# Side-chain requirements of a minibinder for a bacterial hydrogenase maturation protease

The starting design is a 64-residue minibinder that rests its first helix and second strand against a bacterial hydrogenase maturation protease.

Target sequence: MRQLVIGWGNPLAGDDGIGPRAADIISNRVPADVSVLAGSYSGLRLVESMRGYDRVIIADIRIDEADTTLRTDVIHPHELEAPTRCLRHDGSLVEFLRVFRVLNDLELPTEVVLVTAPVPAPSDWRDGLSTAGERAAQRLADAVVHQLEVTAVV

Starting design: GLIFVIQVIPTRPDDESEVLADTILQAFKTAKENNERVVDIDIHRLGSDPRYYLMITVYEPLKQ

Predicted starting complex, target first:
């Protein structure tokens, strides 16, 4: 199984760098056959980076002041319906996956796992995480490593 | 060179995913019709009432 971890975010935008920081932590804790990327990808670039992998795990933030827990959402790109039935998901990721499925792109992963850490508000531009942001990145990294150890039932 | 197209997409809560997916798909169809490739598509949410998305599409002409 070829697995990819993506730390999705902008390290120059304060706590929007939590995903990339989690990716850095994860890269020190995974076997060499697990690929780890980090960056502020567009939805198109994100989906293109997934081609050729079997399973992709995305570490990201979520703006959420009420729910302080990590959230895990599982997307099965080959089981997505045509865009007549898409409801109430994170905007661009699911929509790009649907389009690539319609375009008959056979190199999509069988599973995309989105793990998100809550942050209360958008960060100001700055280089570096808050103390709470660093702790969130550690929690996010732990959750992603756990996901890498979980094997989907055949 | 690169061709930048900027679209503002109004949506409603009950159709936004379908409208966005259709708009993305149309960008790929437009590129094929114009003998171009889609280099990038970036989507940003601008508001919540009404819901608006900014979609920035970058095309590159195919040389042959």
């Amino acid at each position: 199984m070829r697995q990819l971890v993506i730390g999705w975010g902008n390290p120059l935008a304060g706590d929007d760098g939590i995903g990339p920081r989690a990716a850095d932590i994860i890269s020190n804790r995974v076997p060499a056959d697990v690929s780890v990327l980090a960056g502020s990808y567009s939805g198109l670039r994100l989906v293109e980076s997934m081609r050729g992998y079997d399973r992709v795990i995305i570490a990201d933030i979520r703006i959420d002041e009420a729910d302080t827990t990590l959230r895990t959402d599982v997307i099965h790109p080959h089981e997505l319906e045509a865009p007549t039935r898409c409801l109430r998901h994170d905007g661009s990721l699911v929509e790009f996956l649907r389009v690539f499925r319609v375009l008959n792109d056979l190199e999509l992963p069988t599973e995309v796992v989105l793990v998100t850490a809550p942050v209360p508000a958008p960060s100001d531009w700055r280089d570096g995480l808050s103390t709470a942001g660093e702790r969130a990145a550690q929690r996010l990294a732990d959750a992603v490593v756990h996901q890498l150890e979980v094997t989907a039932v055949v | 060179g690169l061709i930048f197209v900027i679209q503002v997409i109004p949506t409603r809560p009950d159709d936004e995913s379908e409208v966005l997916a259709d708009t993305i798909l149309q960008a790929f169809k437009t590129a094929k019709e114009n003998n171009e490739r889609v280099v990038d598509i970036d989507i940003h949410r601008l508001g919540s009432d009404p819901r608006y998305y900014l979609m920035i599409t970058v095309y590159e002409p195919l040389k042959q």

The binder's helix lays Ala21, Ile24, Leu25 and Phe28 along the target helix spanning Glu95 to Leu103, while its Ser17 hydrogen-bonds to target Glu95. On the binder's strand, Asp40 and Asp42 meet target Ser42, Ile41 touches target Leu44 and Phe96, and Ile43 also reaches that phenylalanine.

All structures and binding effects here are computed, and only experiments could confirm them. Each round edits the working design, meaning the best binder so far.

## Round 1: Phe28

The edit is phenylalanine 28 to leucine, replacing a ring that lies against target Val99, Phe100 and Leu103. It is predicted to be unfavorable for binding. Leucine only grazes target Val99 and Leu103, and binder Leu25 loses touch with target Val102. This hydrophobic patch probably needs the ring's broad surface.

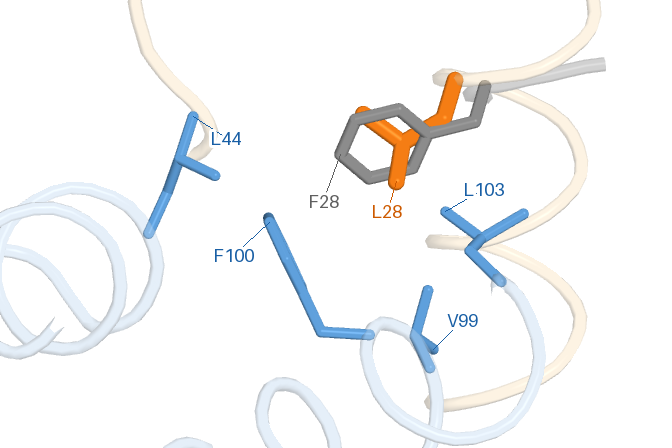
Phenylalanine 28 to leucine near target Val99, Phe100 and Leu103, with the old side chain gray, the new one orange and target residues blue. In every panel, a dashed line is a polar contact in that particular model; the text goes by what most predictions agree on, which may be fewer bonds.

## Round 2: Asp22

Aspartate 22 to proline alters a helix position with no lasting target contact. The variant is predicted to bind less strongly than the working design. Proline makes no lasting contact either, but it lacks a backbone amide hydrogen and may distort the binding helix.

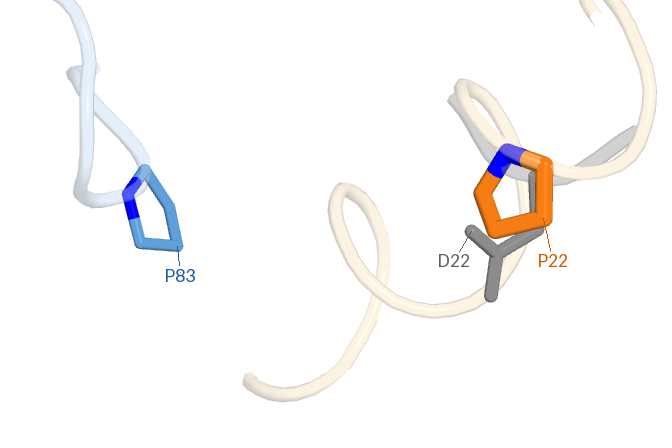
Aspartate 22 to proline, shown with target Pro83.

## Round 3: Ile24 and Glu36

Isoleucine 24 to methionine accompanies glutamate 36 to leucine. The isoleucine touches target Glu95, Phe96 and Val99, whereas the glutamate, on the second strand, has no stable contact. Once both are introduced, the predicted interaction weakens sharply. No reliable complex emerges. Flexible methionine may fit less snugly, but the edits cannot be separated.

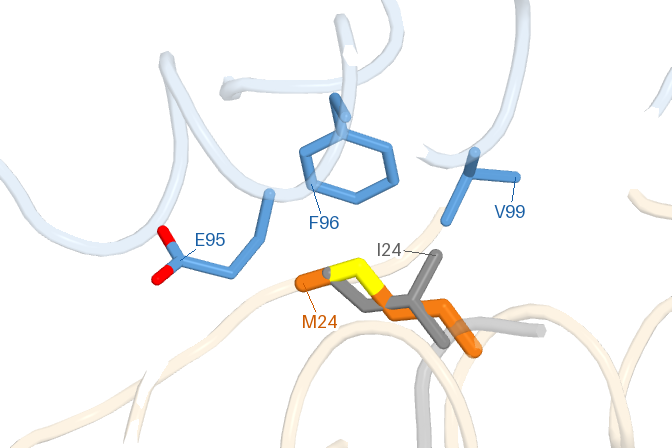
Isoleucine 24 to methionine beside target Glu95, Phe96 and Val99.

## Round 4: Ile24

Isoleucine 24 to tryptophan puts a large ring system at the position facing target Glu95, Phe96 and Val99. The result is a steep decline in predicted binding. The variant cannot be placed with confidence, plausibly because the indole is too bulky for the space between the helices.

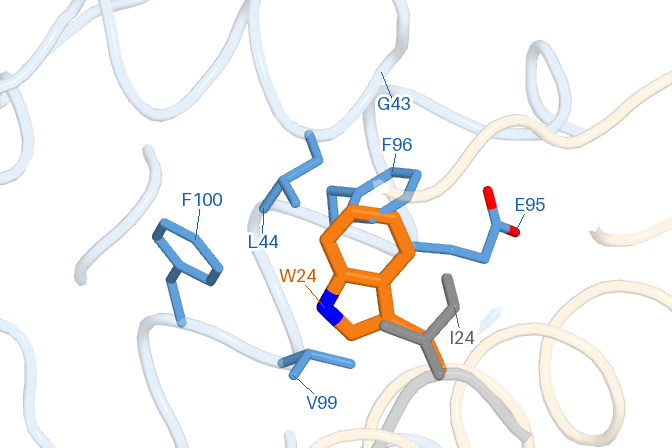
Isoleucine 24 to tryptophan, overlaid on the earlier pose near target Glu95, Phe96 and Val99.

## Round 5: Ile24

Isoleucine 24 to threonine keeps a branched side chain opposite target Phe96 and Val99, but makes it smaller and polar. Versus the working design, it is predicted to bind far worse. Its placement is uncertain too, suggesting that the site needs both the size and the hydrophobicity of isoleucine.

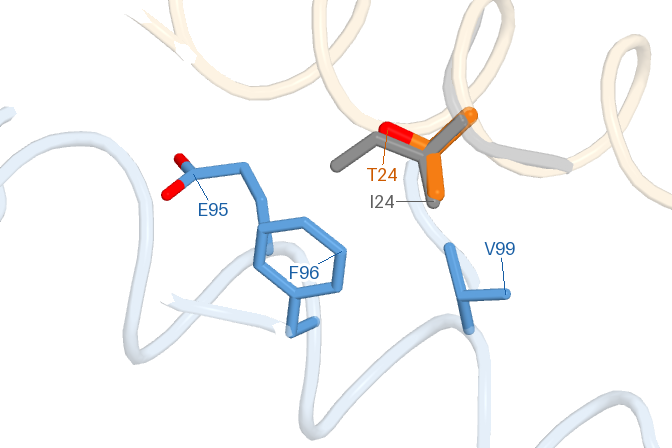
Isoleucine 24 to threonine, overlaid on the earlier pose near target Glu95, Phe96 and Val99.

## Round 6: Phe28 and Asp42

Phenylalanine 28 to histidine is paired with aspartate 42 to alanine. The old residues contact the target's Val99, Phe100 and Leu103 patch and its Ser42, respectively. The pair is predicted to be strongly unfavorable for binding. No dependable binding mode appears, and either the more polar ring or the shortened strand residue could be responsible.

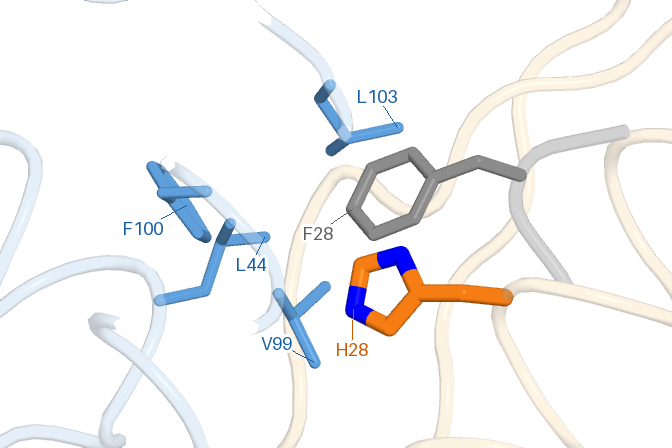
Phenylalanine 28 to histidine near target Val99, Phe100 and Leu103.

## Round 7: Ser17

Serine 17 to asparagine replaces the hydroxyl that hydrogen-bonds to target Glu95. This variant is expected to bind less strongly than the working design. Asparagine still touches that glutamate but hydrogen-bonds to the backbone of target Thr84 instead, apparently a poor exchange.

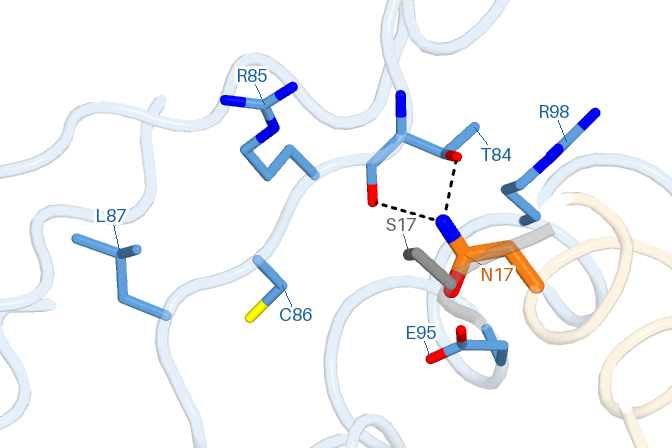
Serine 17 to asparagine near target Thr84, Glu95 and Arg98.

## Round 8: Ser17 and Ile41

Serine 17 to arginine comes with isoleucine 41 to leucine. The serine bonds to target Glu95, and the isoleucine sits against target Leu44 and Phe96. With both introduced, the computed interaction weakens greatly. The complex is too uncertain to show whether the helix edit, the strand edit or their combination is at fault.

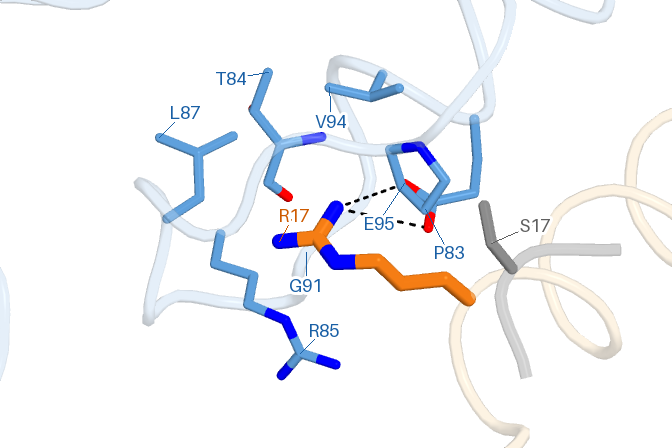
Serine 17 to arginine near target Pro83, Thr84 and Glu95.

## Round 9: Ser17

Serine 17 to isoleucine makes the hydrogen-bond partner of target Glu95 nonpolar. What follows is a large decline in predicted binding. No credible pose is found, perhaps because isoleucine crowds the carboxylate while offering it no hydrogen bond.

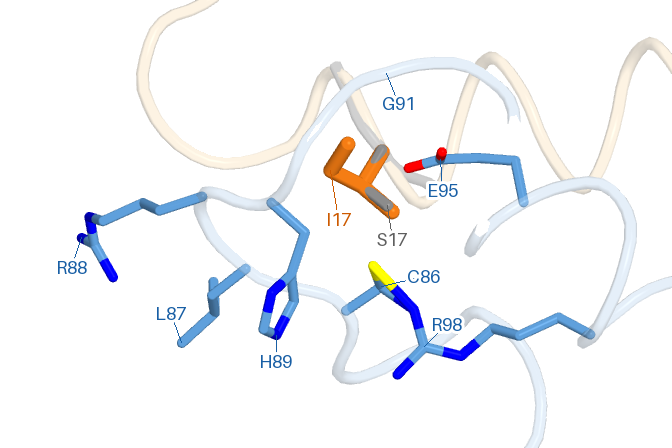
Serine 17 to isoleucine, overlaid on the earlier pose near target Gly91, Glu95 and Arg98.

## Round 10: Ala21 and Leu25

Alanine 21 to leucine joins leucine 25 to tyrosine. The alanine touches target Glu95, and the leucine meets target Val99, Val102 and Leu103. Against the working design, the variant is predicted to bind far worse. Its position is unresolved. Enlarging residues on successive turns may push the helices apart, though neither edit is isolated.

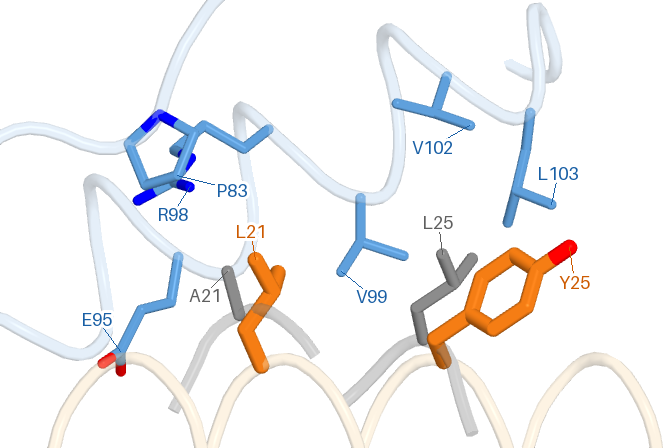
Alanine 21 to leucine and leucine 25 to tyrosine along target Glu95, Val99, Val102 and Leu103.

## Round 11: Ser17

Serine 17 to arginine now stands alone, replacing the hydroxyl bonded to target Glu95. The edit is predicted to be unfavorable for binding. Arginine lies against the glutamate and forms a salt bridge with it, so complementary charge seems insufficient where a compact side chain fits. The loss is milder than in round 8, suggesting that Leu41 contributed there.

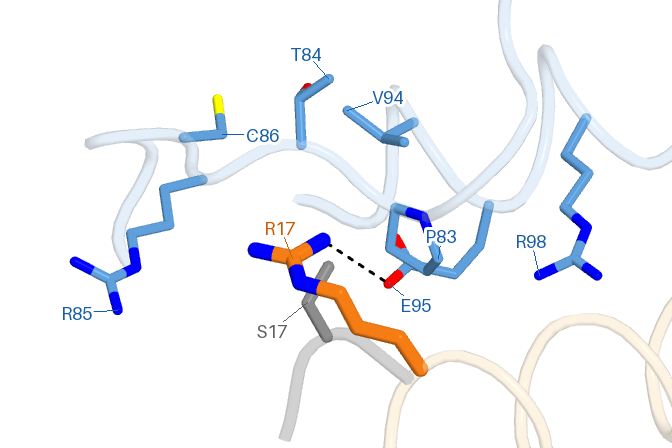
Serine 17 to arginine near target Pro83, Glu95 and Arg98.

## Round 12: Ile41

Isoleucine 41 to tryptophan enlarges the strand residue touching target Leu44 and Phe96. The variant is predicted to bind much less strongly than the working design. It has no trustworthy docked position, possibly because the indole holds the strand away from the target.

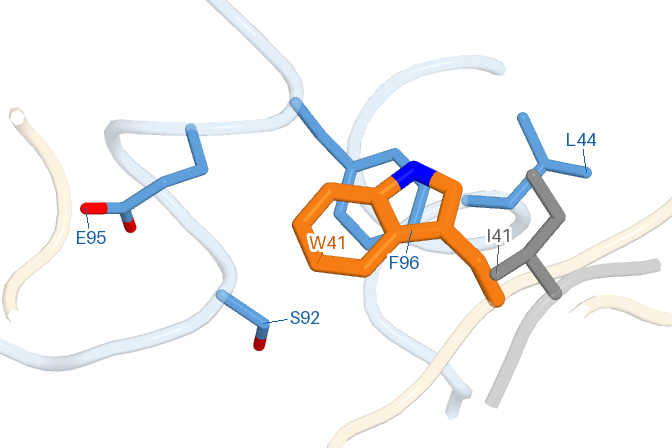
Isoleucine 41 to tryptophan, overlaid on the earlier pose near target Leu44 and Phe96.

## Round 13: Asp40

Aspartate 40 to isoleucine substitutes hydrocarbon for a residue hydrogen-bonded to target Ser42. Once it is introduced, the modelled interaction weakens drastically. No convincing complex forms. Isoleucine's side chain cannot accept that hydrogen bond, which may help position the strand.

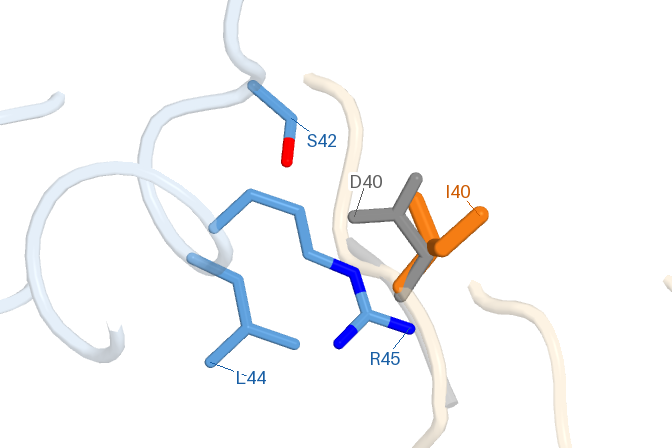
Aspartate 40 to isoleucine, overlaid on the earlier pose near target Ser42, Leu44 and Arg45.

## Round 14: Ile6 and Ala21

Isoleucine 6 to proline accompanies alanine 21 to valine. The isoleucine, on the first strand, has no persistent target contact, while the alanine touches target Glu95. Together they give an improvement in predicted binding, and the variant becomes the working design. Valine keeps the old contact and also reaches target Arg98 and Val99, while proline remains out of contact. Better filling between the helices is a plausible explanation, but an indirect effect of proline cannot be excluded.

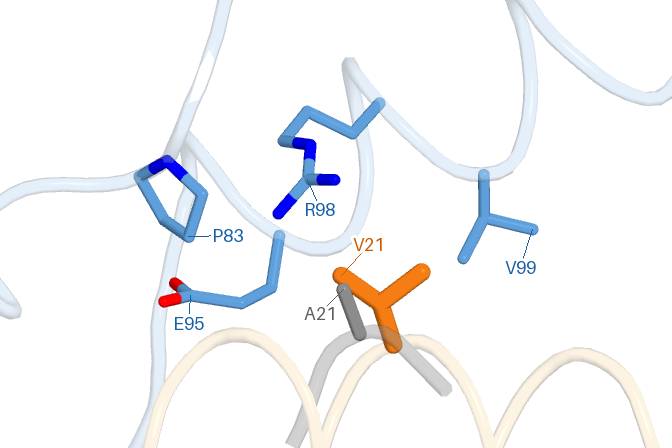
Alanine 21 to valine near target Glu95, Arg98 and Val99.

## Round 15: Leu20 and Ile41

Leucine 20 to methionine is combined with isoleucine 41 to leucine. The old residues touch target Glu95 and the target's Leu44 and Phe96, respectively. Versus the new working design, the pair is predicted to bind worse. Both replacements keep the same partners, so the contacts neither explain the loss nor assign it to one edit.

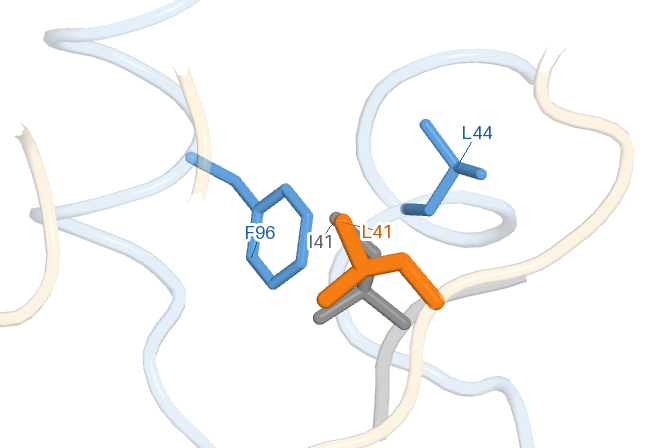
Isoleucine 41 to leucine beside target Leu44 and Phe96.

## Round 16: Leu20

Leucine 20 to valine shortens a helix residue resting against target Glu95. The edit is predicted to be unfavorable for binding. Valine retains that contact, and binder Val39 even gains a backbone hydrogen bond to target Arg45. The contacts leave the cause unclear, although valine generally suits helices less well than leucine.

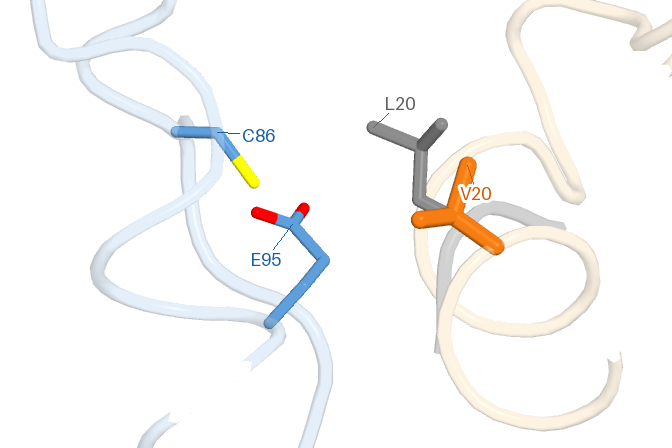
Leucine 20 to valine near target Cys86 and Glu95.

## Round 17: Glu18

Glutamate 18 to aspartate shortens an acidic helix residue that only brushes target Pro83 and Arg98. The variant is predicted to bind more strongly and becomes the working design. Aspartate forms a salt bridge with target Arg98, probably because the shorter, less flexible side chain holds its charge in a better position.

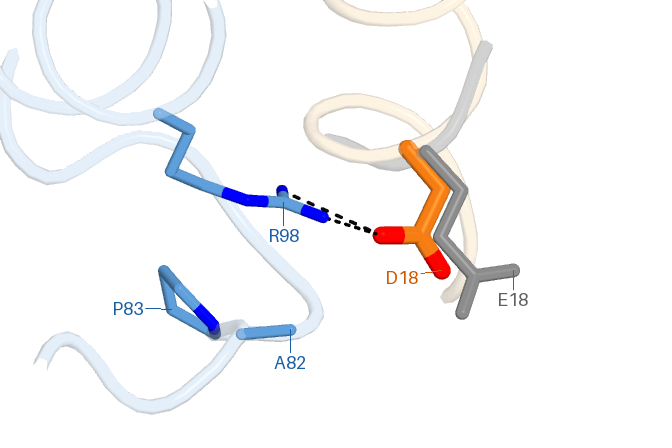
Glutamate 18 to aspartate near target Pro83 and Arg98.

## Round 18: Asp18 and Val39

Aspartate 18 to lysine comes with valine 39 to glutamine. The aspartate pairs with target Arg98, and the valine, on the second strand, skims target Leu44 and Arg45. With both introduced, the predicted interaction weakens sharply. Lysine finds no stable partner, glutamine makes a backbone hydrogen bond to target Arg45, and binder Arg45 loses its contact with target His89. Reversing the charge beside an arginine is a likely cause, though untested alone.

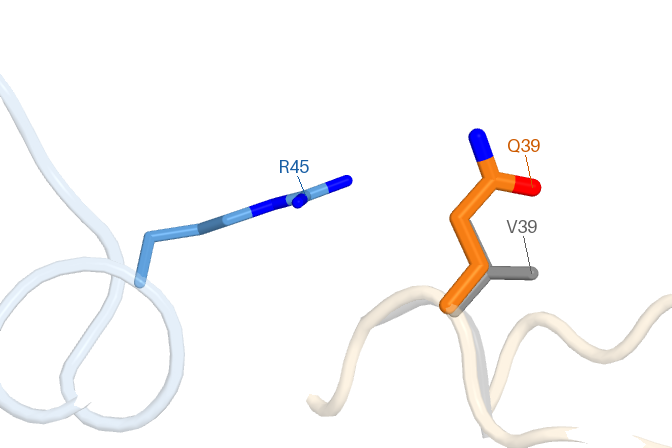
Valine 39 to glutamine beside target Arg45.

## Round 19: Phe28

Phenylalanine 28 to histidine, this time alone, changes the ring now contacting target Val99 and Leu103. The outcome is a large decline in predicted binding. Histidine holds no lasting contact, the binder shifts, and its Arg45 parts from target His89. Together with round 1, this suggests that the patch needs a side chain both large and hydrophobic.

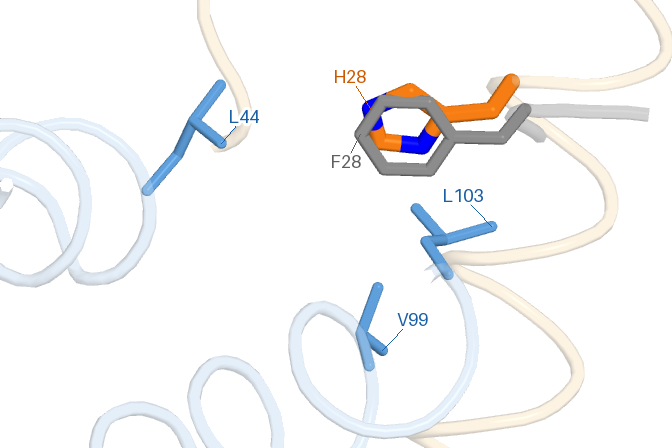
Phenylalanine 28 to histidine near target Leu44, Val99 and Leu103.

## The final design and what the target favors

The best design carries isoleucine 6 to proline, alanine 21 to valine and glutamate 18 to aspartate. It is predicted to bind far better than the starting design, with a confidently modelled interface.

Final design: GLIFVPQVIPTRPDDESDVLVDTILQAFKTAKENNERVVDIDIHRLGSDPRYYLMITVYEPLKQ

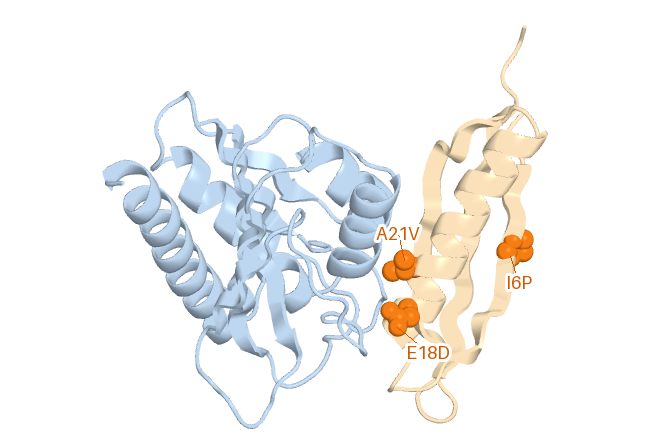
The final complex, with the target pale blue, the binder pale orange and side chains that differ from the start as orange spheres.

The predictions favor a closely fitted hydrophobic face against target Phe96, Val99, Val102 and Leu103. The binder supplies it through Ile24, Leu25 and Phe28 on the helix and Ile41 and Ile43 on the strand. Leucine is preferred at binder position 20, and valine appears to suit position 21, although it arrives together with Pro6.

Around this face, the predictions favor short polar side chains: Ser17 for target Glu95 and Arg98, Asp18 for target Arg98, and Asp40 for target Ser42. Binder Glu16 and Arg45 also hydrogen-bond to the backbone of target Cys86 and to target His89, respectively, but neither is tested by an edit.

The models argue against tryptophan at binder positions 24 and 41, smaller or more polar residues at 24 and 28, isoleucine in place of the hydrogen-bonding residues at 17 and 40, and proline within the binding helix. Longer side chains at 17 and, less certainly, a positive charge at 18 are also best avoided.